Designing a minibinder against a Serratia Immunity 22 family protein

Target, an Immunity 22 family protein from Serratia: MEHMSEFSEHVIKYGVGDIIATGYIDSDTPPVFHPMYDRVYFISGEVIFEFYIDDDGVVNSHLVENISPWFEVDVDDQFSVMSIYSQAFKTEREVKIIAVNYSEEPFSVFIVSYKDGDHENSLYLEPKSFFGFLIS

Starting binder, the first template: MRLAELLIRKFLNLYSDYETDIEEYVDDDGRSVLEIAATRGDRIVILRFFTDPDHIEVTVSYFDGDDLLYIERLILPRR

The two are predicted to dock like this:
Amino acid sequence: MEHMSEFSEHVIKYGVGDIIATGYIDSDTPPVFHPMYDRVYFISGEVIFEFYIDDDGVVNSHLVENISPWFEVDVDDQFSVMSIYSQAFKTEREVKIIAVNYSEEPFSVFIVSYKDGDHENSLYLEPKSFFGFLIS
Amino acid sequence: MRLAELLIRKFLNLYSDYETDIEEYVDDDGRSVLEIAATRGDRIVILRFFTDPDHIEVTVSYFDGDDLLYIERLILPRR
């Protein structure tokens, strides 16, 4: 089943309400959030798309009911999330999704084309083997 | 450096079925290096932390035997 076409059709129709990175908050003073970009979550309408890099290095997504730990958190740390919407779209305003470009080839960049008012721009999710997604 | 500890744990978990070797040294540019090499047959993956005064450079290098296939890099701010 091709989940990327489902994502593409959904976000073009309903937009993206938020983009979430997961990570942990350490027990330091002051506490610091440490993002782990192995997973990136798109909130669109009332659904959540979890993006990940599969064992072959291919970018994939599927629907999830919630954002929950996918990695072991140390006893002194806390699993947490952070909105990366404004960093990703370079605006706090609602954007209109124009197109989604993806490939089934390993380590191929995933591209979301969007409009911020009259300005067109692109969001890039570049899969890395160890560090997860590089978002630009 | 909590993120560095997490990256080491991630590396060791990901390559848990590899033989690992840990080394500390000073490179030719005078930087302190922590190196963790994971080996299984001809597959070699090396995690390195290079310490500079204002940042830490982290690399993961992927080898097939003596052939370097790919390097990934991340820069961490230093406190």

Every structure and outcome here reflects a computed picture of the interface rather than a laboratory measurement.

1. The edits R9→N + E72→L ranked worse, and the template was kept. Binder E72, on strand 5, had lain along target residues K128 to F131, hydrogen bonding to the backbone of S129, F130 and F131. Binder R9 had only grazed target D74. The variant could not be placed reliably. Leucine's side chain cannot form hydrogen bonds, which makes it the likelier cause, although neither edit was tested alone.

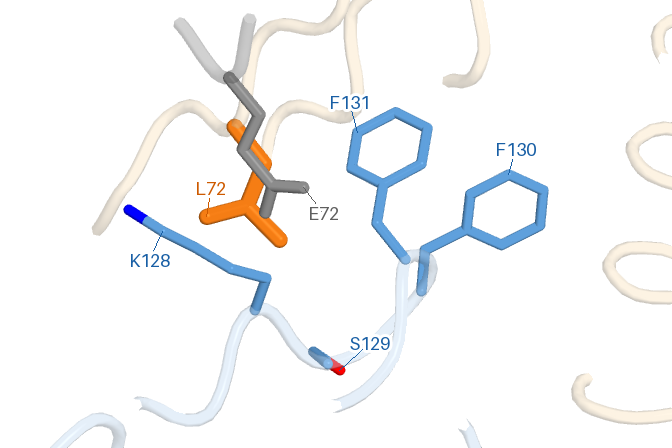
Binder edit E72→L beside target K128, S129, F130 and F131, with the old side chain gray, the new one orange and target residues blue. Only one of the repeated predictions is pictured each time, with dashes for its possible hydrogen bonds; the text counts only contacts that most of the models share.

2. V60→F + L74→M was predicted to be tolerated, with no clear gain, and was not adopted. Binder position 60, on strand 4, still met target F130 and F131, and position 74, on strand 5, still met F131. Binder L14 and L47 gained contact with target F130, while binder R2 lost its hydrogen bond to target Y24 and binder L3 left target H34. These changes may have cancelled out.

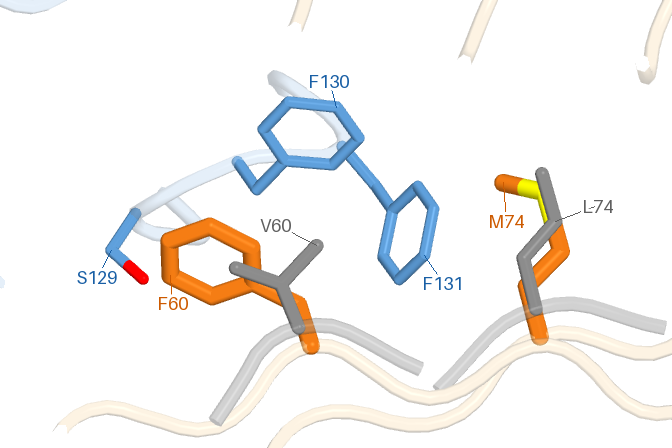
Binder edits V60→F + L74→M with target S129, F130 and F131.

3. With L7→V, predicted affinity fell, so leucine stayed. From helix 1, binder L7 had reached both F130 and F131 of the target. No dependable binding arrangement emerged for the variant. Valine is shorter and less suited to helices, so it may have filled the space beside these rings poorly.

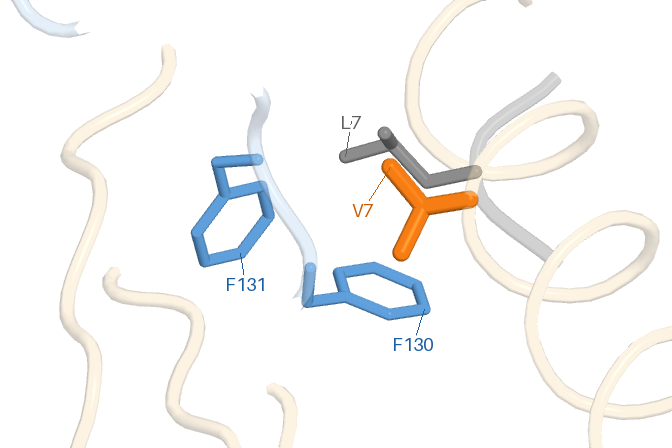
Binder edit L7→V with target F130 and F131.

4. L6→Y was predicted to stabilize the complex greatly, and the variant became the template. On binder helix 1, leucine had rested against target Y24 and M36. Tyrosine kept the Y24 contact, exchanged M36 for F71, and hydrogen bonded to target D77 and the backbone of D74. A ring tipped with a hydroxyl apparently suited this site, where aromatic and acidic residues lie together.

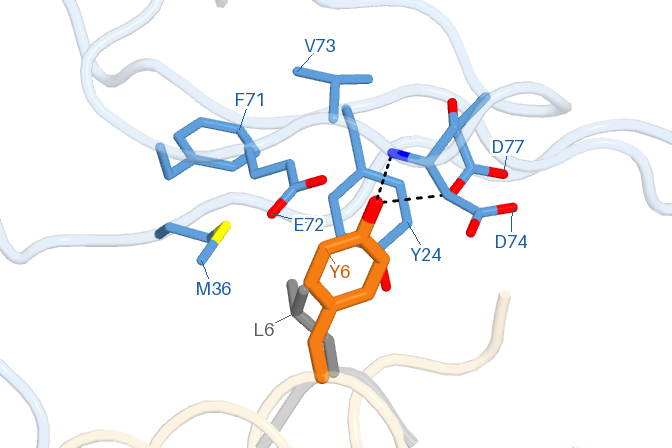
Binder edit L6→Y with target Y24, M36, F71, E72, V73, D74 and D77.

5. F11→L was computed to be unfavorable and was dropped. Both side chains touched target F130 from binder helix 1, so the contacts alone did not explain the result. Phenylalanine may have offered a broader, ring-to-ring fit.

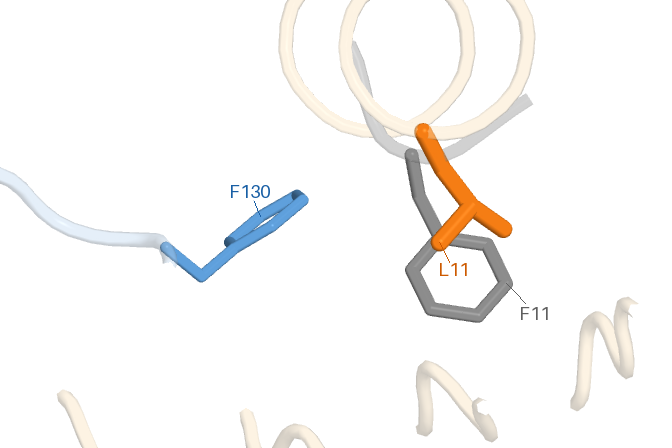
Binder edit F11→L with target F130.

6. Predicted affinity fell sharply with K10→F, and the template stood. Binder K10, on helix 1, had formed a salt bridge with target D38 while lying against target F130 and hydrogen bonding to its backbone. Phenylalanine touched target M36, F71 and F130 but made neither polar interaction. The added hydrophobic contact seemingly could not repay the loss of lysine's charged tip.

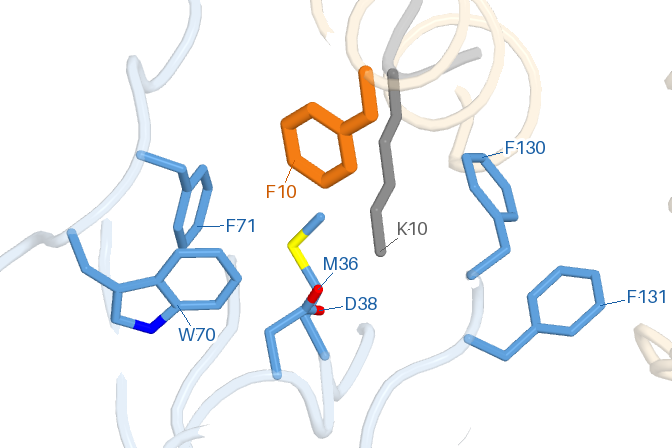
Binder edit K10→F with target M36, D38, W70, F71, F130 and F131.

7. The pair Y6→V + K10→N ranked far worse and was discarded. Binder V6 retained only target Y24, giving up F71 and the hydrogen bonds to D74 and D77. Binder N10 still touched target F130, but lost the backbone bond and the bridge to D38. Both replacements were probably too short, and they lacked the original hydroxyl and charge; their separate costs remained unknown.

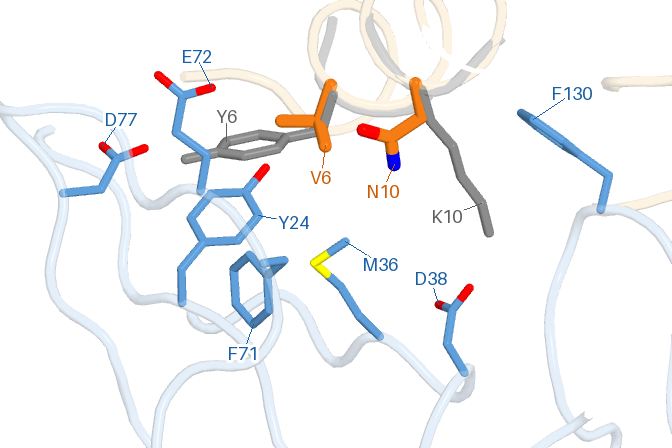
Binder edits Y6→V + K10→N with target Y24, M36, D38, F71, E72, D77 and F130.

8. R9→H + Y70→N was predicted to destabilize the complex and was not kept. In this template, binder R9 only brushed target E72, and binder Y70, on strand 5, had no consistent partner; neither replacement found one. Yet the binder shifted, its M1 leaving target Y24, D74 and D77 for the backbone of target E72. The effect may therefore have been indirect.

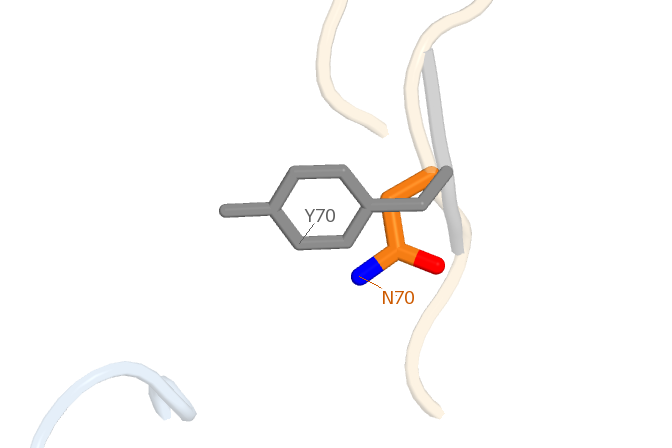
Binder edit Y70→N, with the old binder overlaid on the new pose and no target residue near enough to draw.

9. V58→M ranked worse, leaving the template unchanged. Either residue met target F131 from binder strand 4, but with methionine present, binder L7 lost contact with that ring. The long, flexible side chain may have disturbed the fit around it.

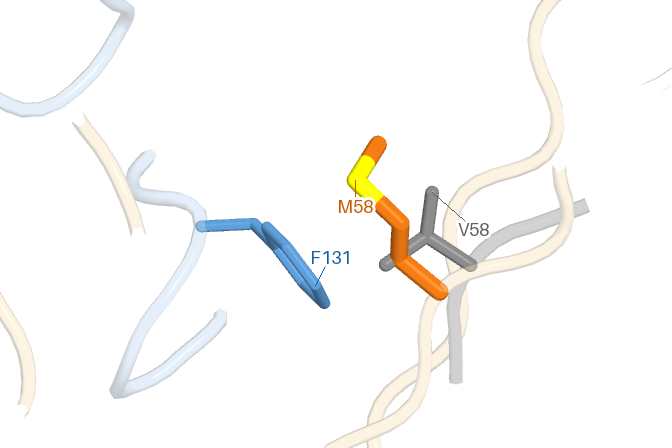
Binder edit V58→M with target F131.

10. The single edit E72→T was predicted to be damaging, so glutamate remained. Binder T72 still touched target K128 and F131 and hydrogen bonded to the K128 backbone, but glutamate's bonds to target S129 and F130 disappeared. This suggested that the target loop favored a carboxylate with enough reach to accept several hydrogen bonds, in keeping with step 1.

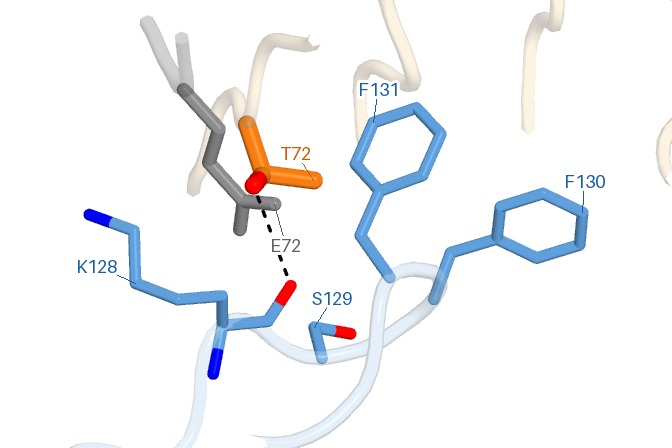
Binder edit E72→T with target K128, S129, F130 and F131.

11. L3→Q + R9→H left predicted affinity about level, and the template was retained. Binder L3, on helix 1, had touched target H34 and made a backbone hydrogen bond to target Y24. Glutamine merely skimmed Y24, and binder H9 had no lasting contact. Neither original side chain seemed essential here, which cast suspicion on Y70→N in step 8 without proving it responsible.

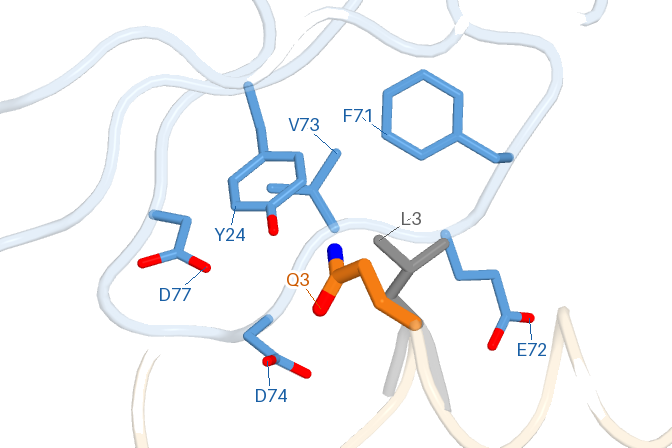
Binder edit L3→Q with target Y24, F71, E72, V73, D74 and D77, the old binder overlaid on the new pose.

12. L74→K + R79→N was computed to be unfavorable and was set aside. The binder's terminal R79 had formed salt bridges with target D26 and D28, which neutral asparagine scarcely reached. Binder K74 still met target F131, but brought a charge near that nonpolar ring. The binder also shifted, and its M1 lost target Y24, D74 and D77. Either edit could have contributed.

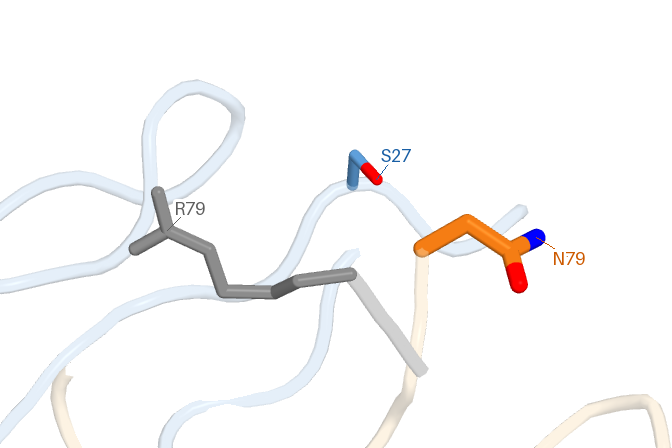
Binder edit R79→N with target S27, the old binder overlaid on the new pose.

13. Predicted affinity rose with V58→I + L76→I, and both edits entered the template. Binder I58 stayed against target F131, while position 76, on strand 5, had no regular target partner before or after. Binder R9 gained a hydrogen bond to the backbone of target E72. Binder L7 lost target F131, as in step 9, so that loss alone could not explain the earlier result. Isoleucine may have added bulk while preserving the β-branching that methionine lacks, but neither edit was isolated.

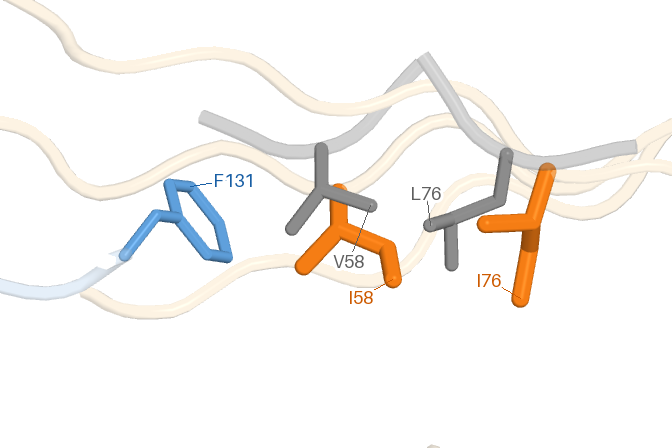
Binder edits V58→I + L76→I with target F131.

14. M1→R + L74→Q ranked worse and was not carried forward. Binder M1 had touched target D74 and made backbone hydrogen bonds to target Y24 and D77. Arginine held none of these, although binder R2 gained salt bridges to target D74, D76 and D77. Binder Q74 remained on target F131. The new bridges apparently did not offset the displaced terminus, the more polar neighbor for F131, or both.

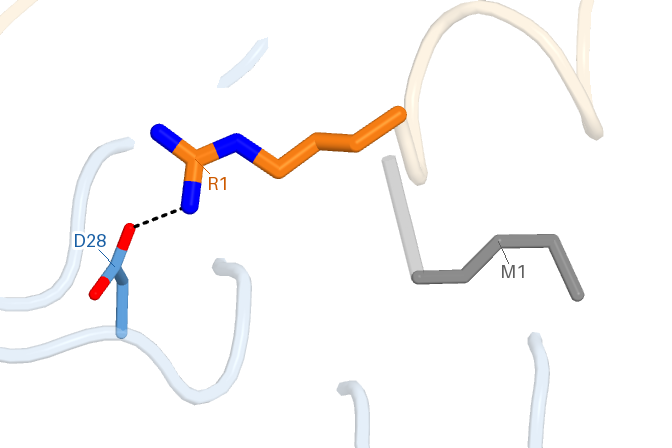
Binder edit M1→R with target D28, the old binder overlaid on the new pose.

15. R9→N + L47→W was predicted to be severely damaging, and the template stood. Binder R9 by now held target E72 through a salt bridge and a backbone hydrogen bond, and asparagine lost both. On binder strand 3, tryptophan pressed against target F130, which leucine had hardly reached. Binder M1 also lost its bond to target Y24. Lost charge pairing and crowding by tryptophan were both plausible causes.

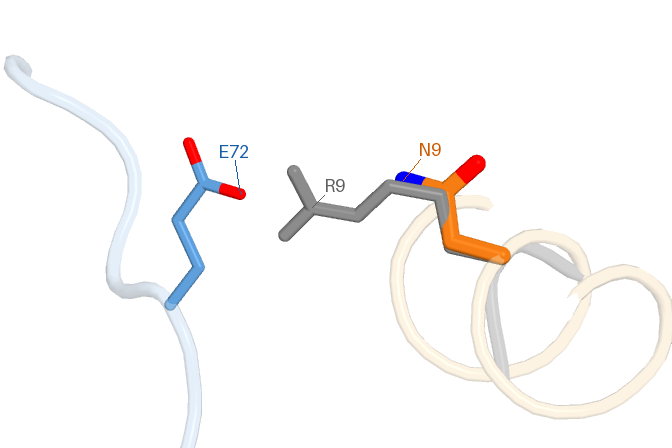
Binder edit R9→N with target E72.

16. Y70→E + L74→Q was computed to be strongly unfavorable and was rejected. In this template, binder Y70 lay against target S129 and hydrogen bonded to it, whereas glutamate found no stable partner. Binder Q74 kept target F131, but binder M1 lost target Y24, D74 and D77. The drop exceeded that of step 14, which shared L74→Q, hinting that the tyrosine mattered.

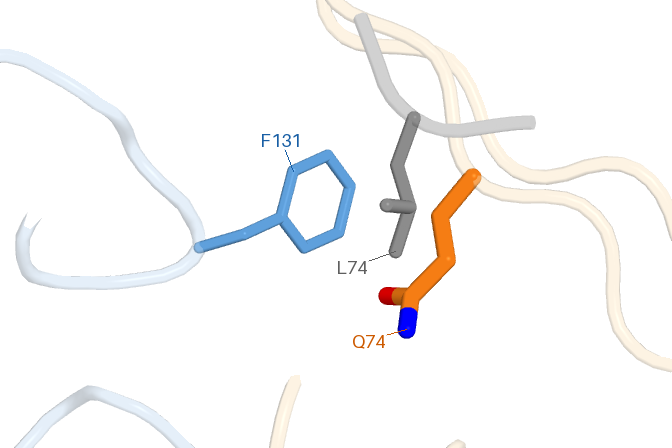
Binder edit L74→Q with target F131.

The best design carried L6→Y + V58→I + L76→I. It ranked far better than the start, and its interface was predicted with confidence.

Final binder: MRLAEYLIRKFLNLYSDYETDIEEYVDDDGRSVLEIAATRGDRIVILRFFTDPDHIEITVSYFDGDDLLYIERLIIPRR

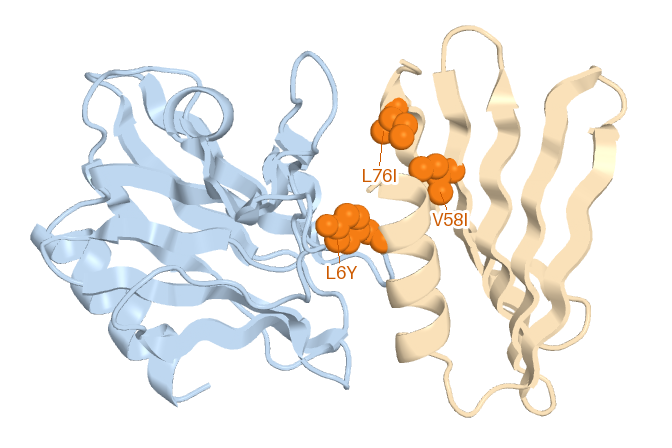
The final complex, with the target pale blue, the binder pale orange and side chains that differ from the start as orange spheres.

The predictions favored a binder that surrounded target F130 and F131 with hydrophobic side chains: L7 and F11 from the helix, and I58, V60 and L74 from the strands. Around them, they favored well-placed polar groups, with binder K10 joining target D38 to the F130 backbone and binder E72 holding the backbone of target S129 to F131. The clearest gain came from tyrosine at binder position 6, offering a ring to target Y24 and F71 and hydrogen bonds to D74 and D77.

With less certainty, because they were edited only in pairs, the predictions favored keeping binder M1 near target Y24, binder Y70 at target S129, and binder R9 and R79 opposite the target's acidic loops. They argued against shortening binder residues 7, 11 or 72, placing methionine at 58, or trading the charge at 10 for hydrophobic bulk, and probably against a polar side chain at 74.